User: What chemical problem does this site on Hamiltosporidium thioredoxin pose for a binder?

Model: It offers an exposed tryptophan beside the catalytic cysteines, flanked by loops with charged side chains and open backbone groups. A binder has to cover a greasy ring while satisfying the polar atoms around it. Every structure and effect described here comes from computer prediction, not measurement.

User: Here are the target and an 81-residue minibinder.

Target: MLRHIQIESKEQYFDILKKNNTIGFVKMYATWCGPCNTMSKELERYSLPIPVNLYEIDIDKVSELAVEYKIRNIPALLVVTAEGKQIDLLLGYKDVNVFESLVTKHLDK

Starting binder: SNKNLENFMKVALGPGMADTTKEVFAKEKTDEGIIKKLKEKASKAEIRRAKKLFEEKAPLMDEEDRKHFKKFIDKFVKGVQ

Folding the sequences together gives this model.
């Protein structure tokens, strides 16, 4: 199961990461971004055998997080620690198989 | 379809113009018609903010959107400077 969690503020984001105390997956996007919208539609149909949280950040609503992670292209997929430290980054459109590989790389043990 | 441009203009002109922006994009068939109708309702400050936002966000856009939005924004700010 892929849980899509909309982030509304920087404070909420770090509070959720701390509470869950595990690796998080992040998607940076904007509503006007064509490739972002395509990727989001594909991820909405995607599911996993284990629960995974995908934190979704609209860079026009929560620009502080795009600045903090120095995002220079969207869409962007990040892997973060419970403290919010970036440990992986994929820039640009990626199909669902690439996202699945990213999840496997960081959660498969 | 102008959906990505419509969404950009909704962000750029702000929540007070969101319904107007949606209605104009739904009714008008050309960029010129859209620009004319939006400029009838938007303040000069809102028009200048749209140019500033485009300049800020352009590096994040793919090439096709950047070219399309730039062409639209250049016409939209004409005369406001």

The first step makes N7F, F8W and D65W in the binder. What happens?

Model: N7 hydrogen-bonds to the backbone of target T31 and rests against target T31 and W32. F8 also lies against that tryptophan, while D65 grazes target W32 through P35. Predicted binding is much weaker, with no reliable pose. Three larger aromatics may crowd the site.

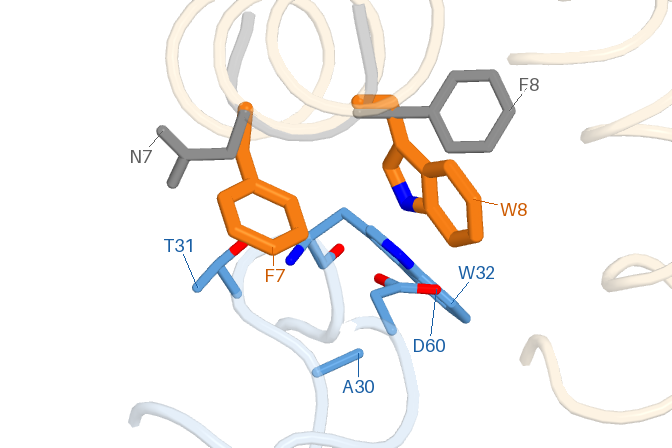
N7F and F8W overlaid on the parent pose near target T31 and W32, with old side chains gray, new ones orange and target residues blue. Only one of the repeated predictions is pictured each time, with dashes for its possible hydrogen bonds; only those that persist from model to model count as bonds in the text.

User: What about N4V, N7S and K57M?

Model: Like N7, both N4 and K57 touch target W32. N4 also hydrogen-bonds to target N37, and K57 forms a salt bridge with target D60. Predicted affinity decreases sharply, and the binder's placement is uncertain. Methionine cannot form that salt bridge, which may contribute.

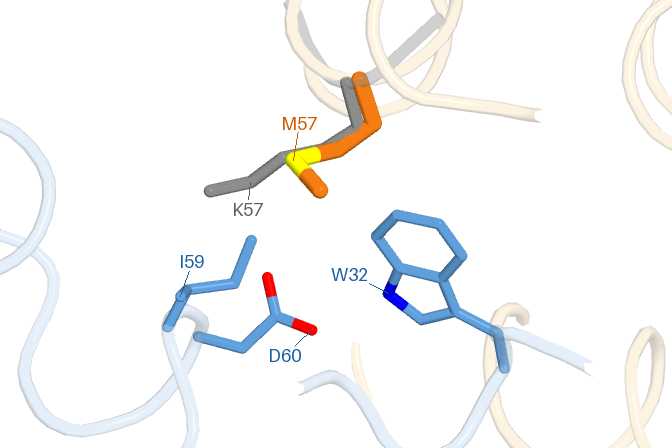
K57M overlaid on the parent pose beside target W32, I59 and D60.

User: And F8L, V11H and P59E?

Model: F8 sits on target W32, V11 meets target D60, and P59 brushes target R72. The modelled interaction gets far weaker, leaving no dependable new contacts. Leucine may cover the tryptophan less well than a flat ring does.

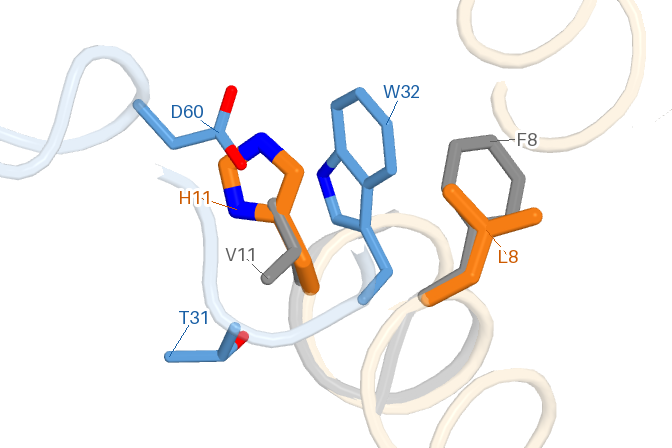
V11H and F8L near target T31, W32 and D60.

User: How do N7E, F8L and F69L fare?

Model: All three original residues contact target W32, and N7 has its bond to target T31. There is a large decrease in predicted affinity, with no settled pose. Removing two aromatic partners of the tryptophan is a plausible cause.

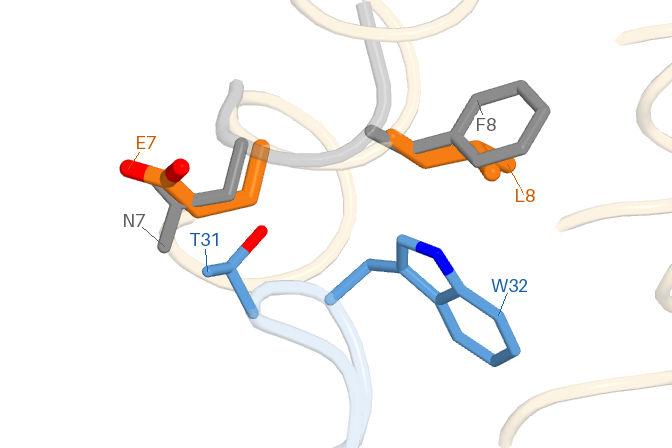
N7E and F8L beside target T31 and W32.

User: What do G16D, D31I and F69Y do?

Model: G16 and D31 have no lasting target contact, while F69 in helix 5 leans on target W32. Predicted binding is stronger, and this becomes the parent sequence. Y69 keeps the ring contact and adds a hydrogen bond to the backbone of target W32. Binder L60 also gains a backbone-to-backbone hydrogen bond with target I74, while D16 and I31 stay out of contact. The tyrosine hydroxyl is a likely contributor, though the other two substitutions could act through the fold.

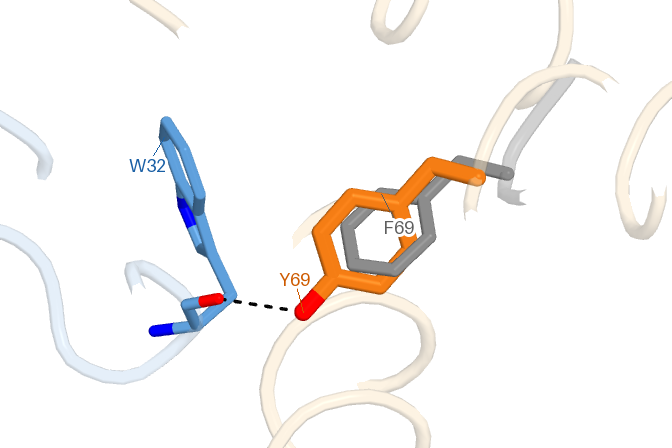
F69Y next to target W32.

User: On that parent, what about F8L, K57N and Y69F?

Model: All three positions flank target W32, with K57 also pairing with target D60 and Y69 bonding to the tryptophan's backbone. The modelled interaction gets much weaker, and no trustworthy pose emerges. Losing a ring, a charge and a hydroxyl together probably leaves too little to hold it.

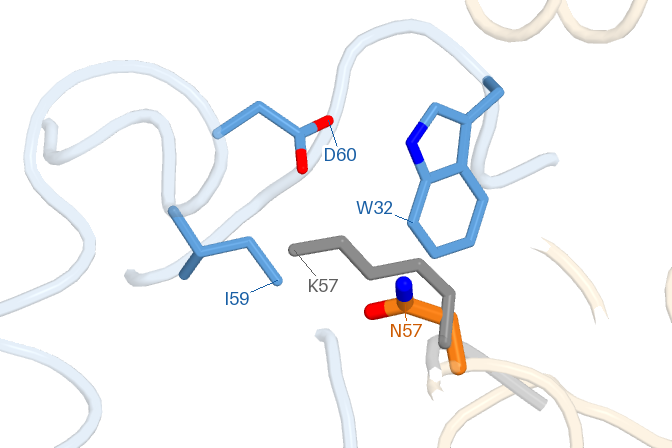
K57N overlaid on the parent pose near target W32, I59 and D60.

User: Suppose the set is F8P, L60K and Y69F.

Model: F8 and Y69 contact target W32, while L60 lies against target R72 and bonds to the target I74 backbone. Predicted affinity decreases steeply, without a clear binding position. Proline may disrupt helix 1, and lysine would bring positive charge near the target's arginine.

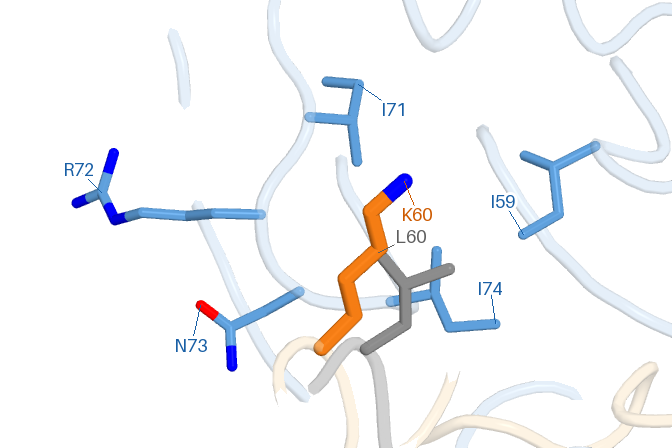
L60K overlaid on the parent pose by target I71, R72, N73 and I74.

User: What about K57Y, P59V and L60Y, all in helix 4?

Model: K57 bridges to target D60, P59 skims target R72 and N73, and L60 meets target R72 and I74. Predicted binding is far weaker, and the pose is unresolved. The salt bridge is no longer possible, and two tyrosines may be too bulky here.

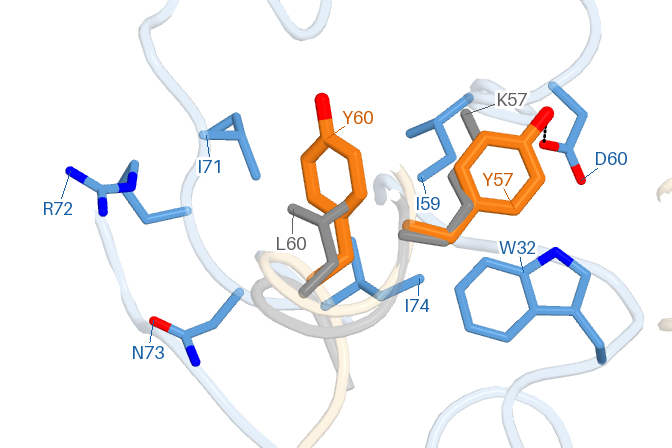
L60Y and K57Y near target W32, D60, R72 and I74.

User: Do F8Q, L60M and D62E change anything?

Model: F8 covers target W32, L60 adjoins target R72 and I74, and D62 rests on target P35. The modelled interaction gets substantially weaker, with no convincing pose. Two substitutions are chemically mild, so polar glutamine in place of the ring is a natural suspect, though an unproven one.

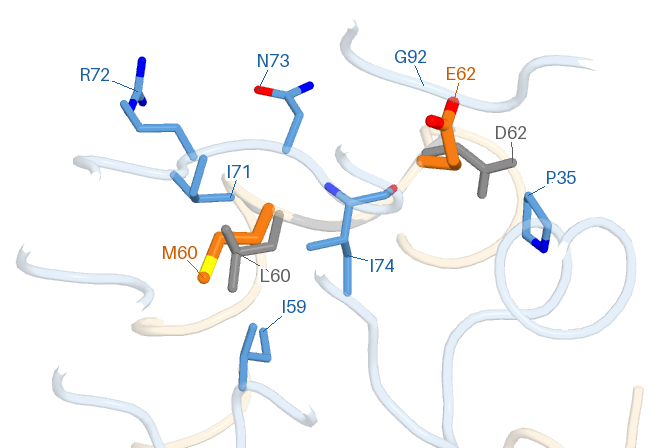
L60M and D62E near target P35, R72 and I74.

User: How about K57F, L60R and D65G?

Model: K57 pairs with target D60 and L60 sits against target R72. In this parent, D65 hydrogen-bonds to the backbone of target G34. Predicted affinity decreases greatly, and the new contacts cannot be read reliably. Two polar links lose their side chains, and the added arginine may repel the target's own.

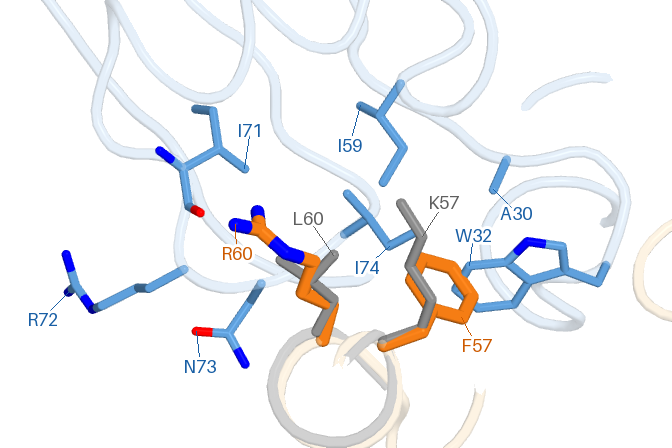
L60R and K57F overlaid on the parent pose near target W32, R72 and I74.

User: And N7A, P59L and D65S?

Model: N7 and D65 bond to the backbone at target T31 and G34 respectively, while P59 only just reaches target R72 and N73. Predicted binding is much weaker. A7 touches target T31 and W32, L59 grazes target R72, and S65 grazes target P35. Both hydrogen bonds are gone, which suggests that light contact is a poor replacement for them.

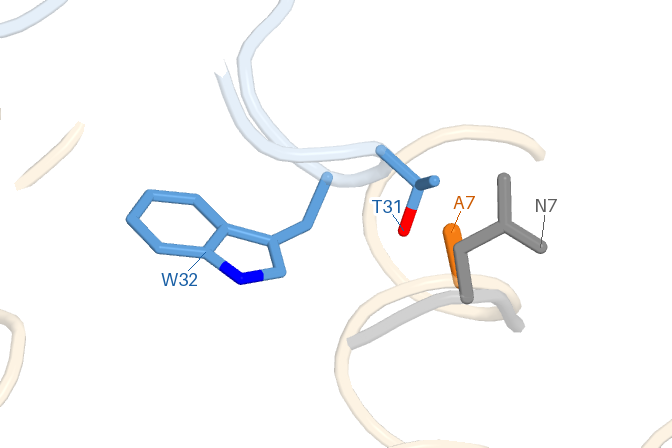
N7A beside target T31 and W32.

User: What follows from N4R, V11T and D65R?

Model: N4 contacts target W32 and N37, V11 meets target D60, and D65 bonds to target G34. The modelled interaction gets markedly weaker, and no firm pose is found. Arginine is much longer than either residue it replaces and, unlike aspartate, cannot accept a hydrogen bond from a backbone NH.

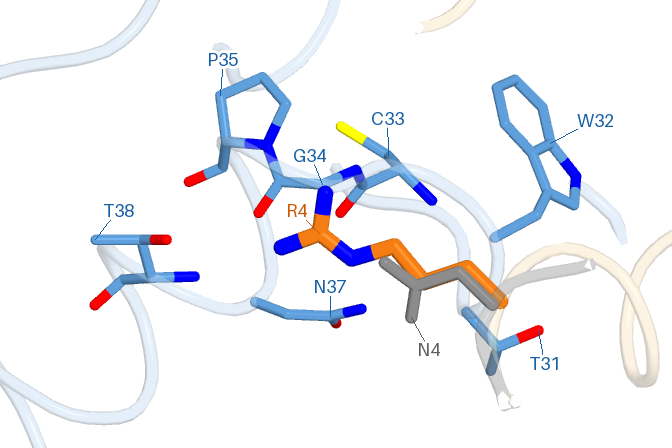
N4R overlaid on the parent pose near target W32, G34 and N37.

User: Take N7F, L60H and Y69I.

Model: The original residues each bond to the target backbone, at T31, I74 and W32 respectively. A steep decrease in predicted affinity follows, with the pose left in doubt. Phenylalanine and isoleucine lack polar side-chain groups, so they probably forfeit two of those bonds.

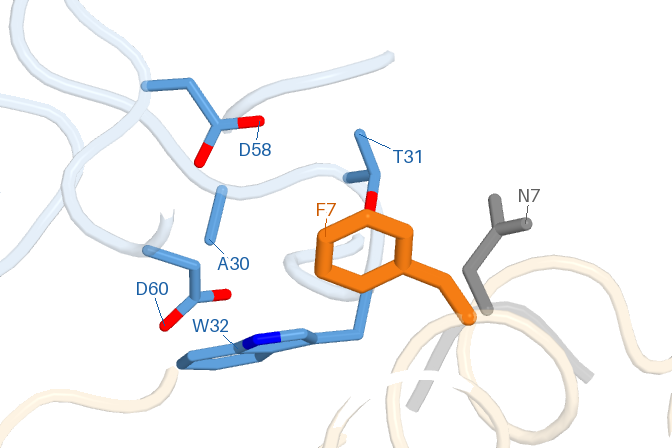
N7F overlaid on the parent pose near target T31, W32 and D60.

User: What about N4R, P59Q and Y69F?

Model: N4 touches target W32 and bonds to target N37, P59 brushes target R72 and N73, and Y69 bonds to the target W32 backbone. Predicted binding is far weaker. R4 lies against target W32 and G34, Q59 skims target R72, and F69 keeps only its packing on the tryptophan. Binder L60 picks up contacts with target W32, N73 and I74 but loses its backbone bond. That bond arrived along with Y69, hinting that the hydroxyl helps seat the binder, though the lost bond to target N37 may also matter.

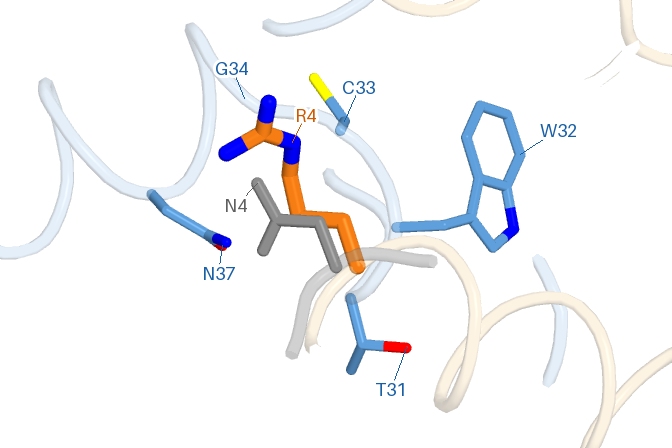
N4R beside target W32, G34 and N37.

User: How does the set K57N, L60F and Y69L do?

Model: K57 and Y69 flank target W32, K57 pairs with target D60, and L60 meets target R72 and I74. The modelled interaction gets much weaker, yielding no credible pose. The missing charge and phenol ring could each contribute, as could the bulkier F60.

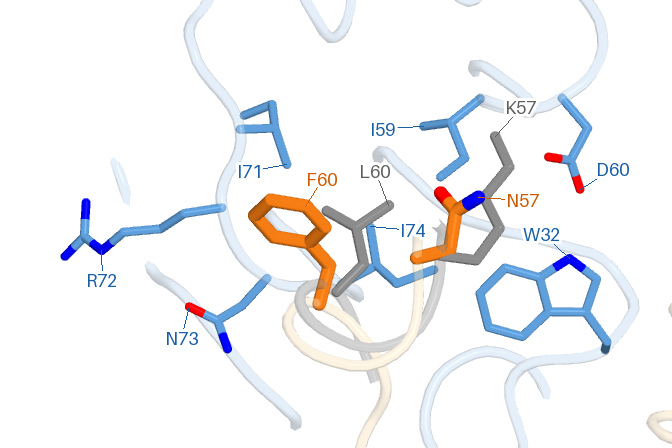
L60F and K57N overlaid on the parent pose near target W32, D60 and R72.

User: What happens with N4L, V24I and L53K?

Model: N4 rests on target W32 and bonds to target N37, whereas V24 and L53 make no consistent target contact. Predicted affinity increases, making this the parent sequence. L4 gives up the hydrogen bond but stays on the tryptophan. Binder V11 now touches that ring too, and L60 reaches target N73. Leucine plausibly completes a nonpolar rim around the tryptophan, although I24 and K53, still out of contact, may help indirectly.

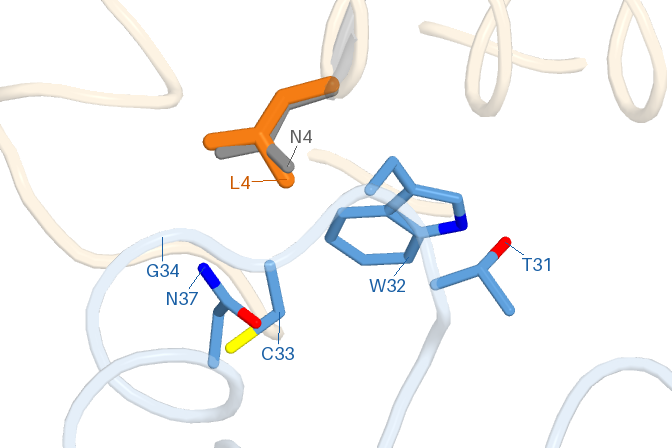
N4L beside target W32, G34 and N37.

User: And L4M, N7Q and D65L on that parent?

Model: L4 lies on target W32, while N7 and D65 bond to the backbone at target T31 and G34. Predicted binding is much weaker. M4 touches target W32 and G34, Q7 target T31 and W32, and L65 target W32 and C33, but neither hydrogen bond survives. Binder L60 trades target N73 for I71, V11 leaves target W32, and D62 leaves target P35. The added packing apparently cannot make up for these losses.

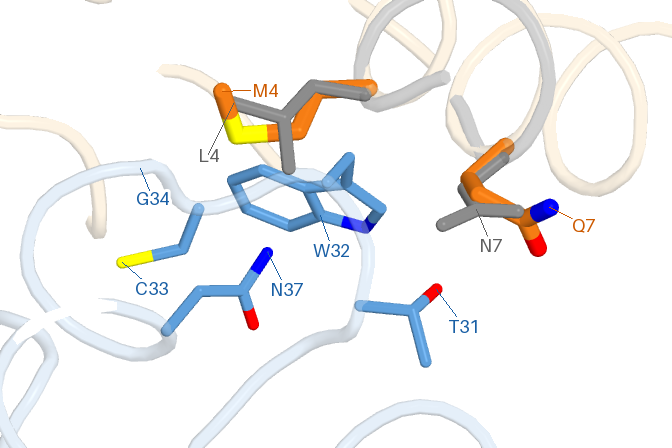
L4M and N7Q near target T31, W32 and G34.

User: Which design is best overall?

Model: The one carrying N4L, G16D, V24I, D31I, L53K and F69Y. Its predicted binding is far stronger than the starting binder's, and its interface is modelled with confidence.

Final binder: SNKLLENFMKVALGPDMADTTKEIFAKEKTIEGIIKKLKEKASKAEIRRAKKKFEEKAPLMDEEDRKHYKKFIDKFVKGVQ

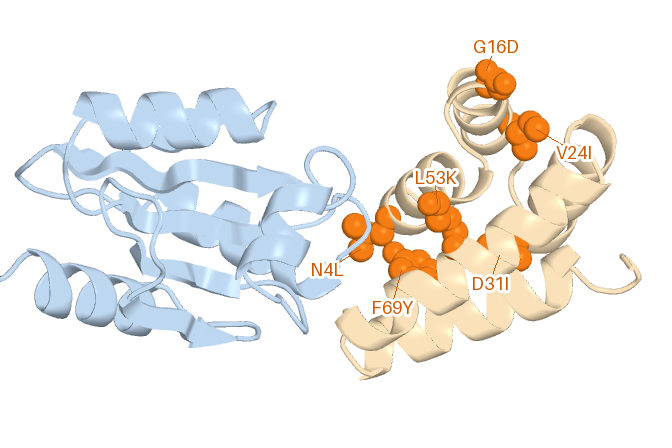
The final complex, with the target pale blue, the binder pale orange and the side chains changed from the start as orange spheres.

User: So what does this target want from a binder?

Model: The predictions favor enclosing target W32 with aromatic F8 and Y69, nonpolar L4, V11 and M61, and the long side chain of K57. Around that core they favor polar groups that reach the target backbone: asparagine at binder position 7 for target T31, aspartate at 65 for target G34, and tyrosine at 69 for target W32. Lysine at 57 pairs with target D60, and aspartate at 62 rests on target P35. Leucine at 60 fits against target R72 and N73 while its backbone bonds to target I74.

Substitutions always came in threes, so these individual preferences are inferences. The hydrogen bond to target N37 appears dispensable. The predictions argue against replacing F8, removing the charge of K57 or the hydroxyl of Y69, putting rings or positive charges at binder position 60, and trading the hydrogen bonds of N7 and D65 for packing alone.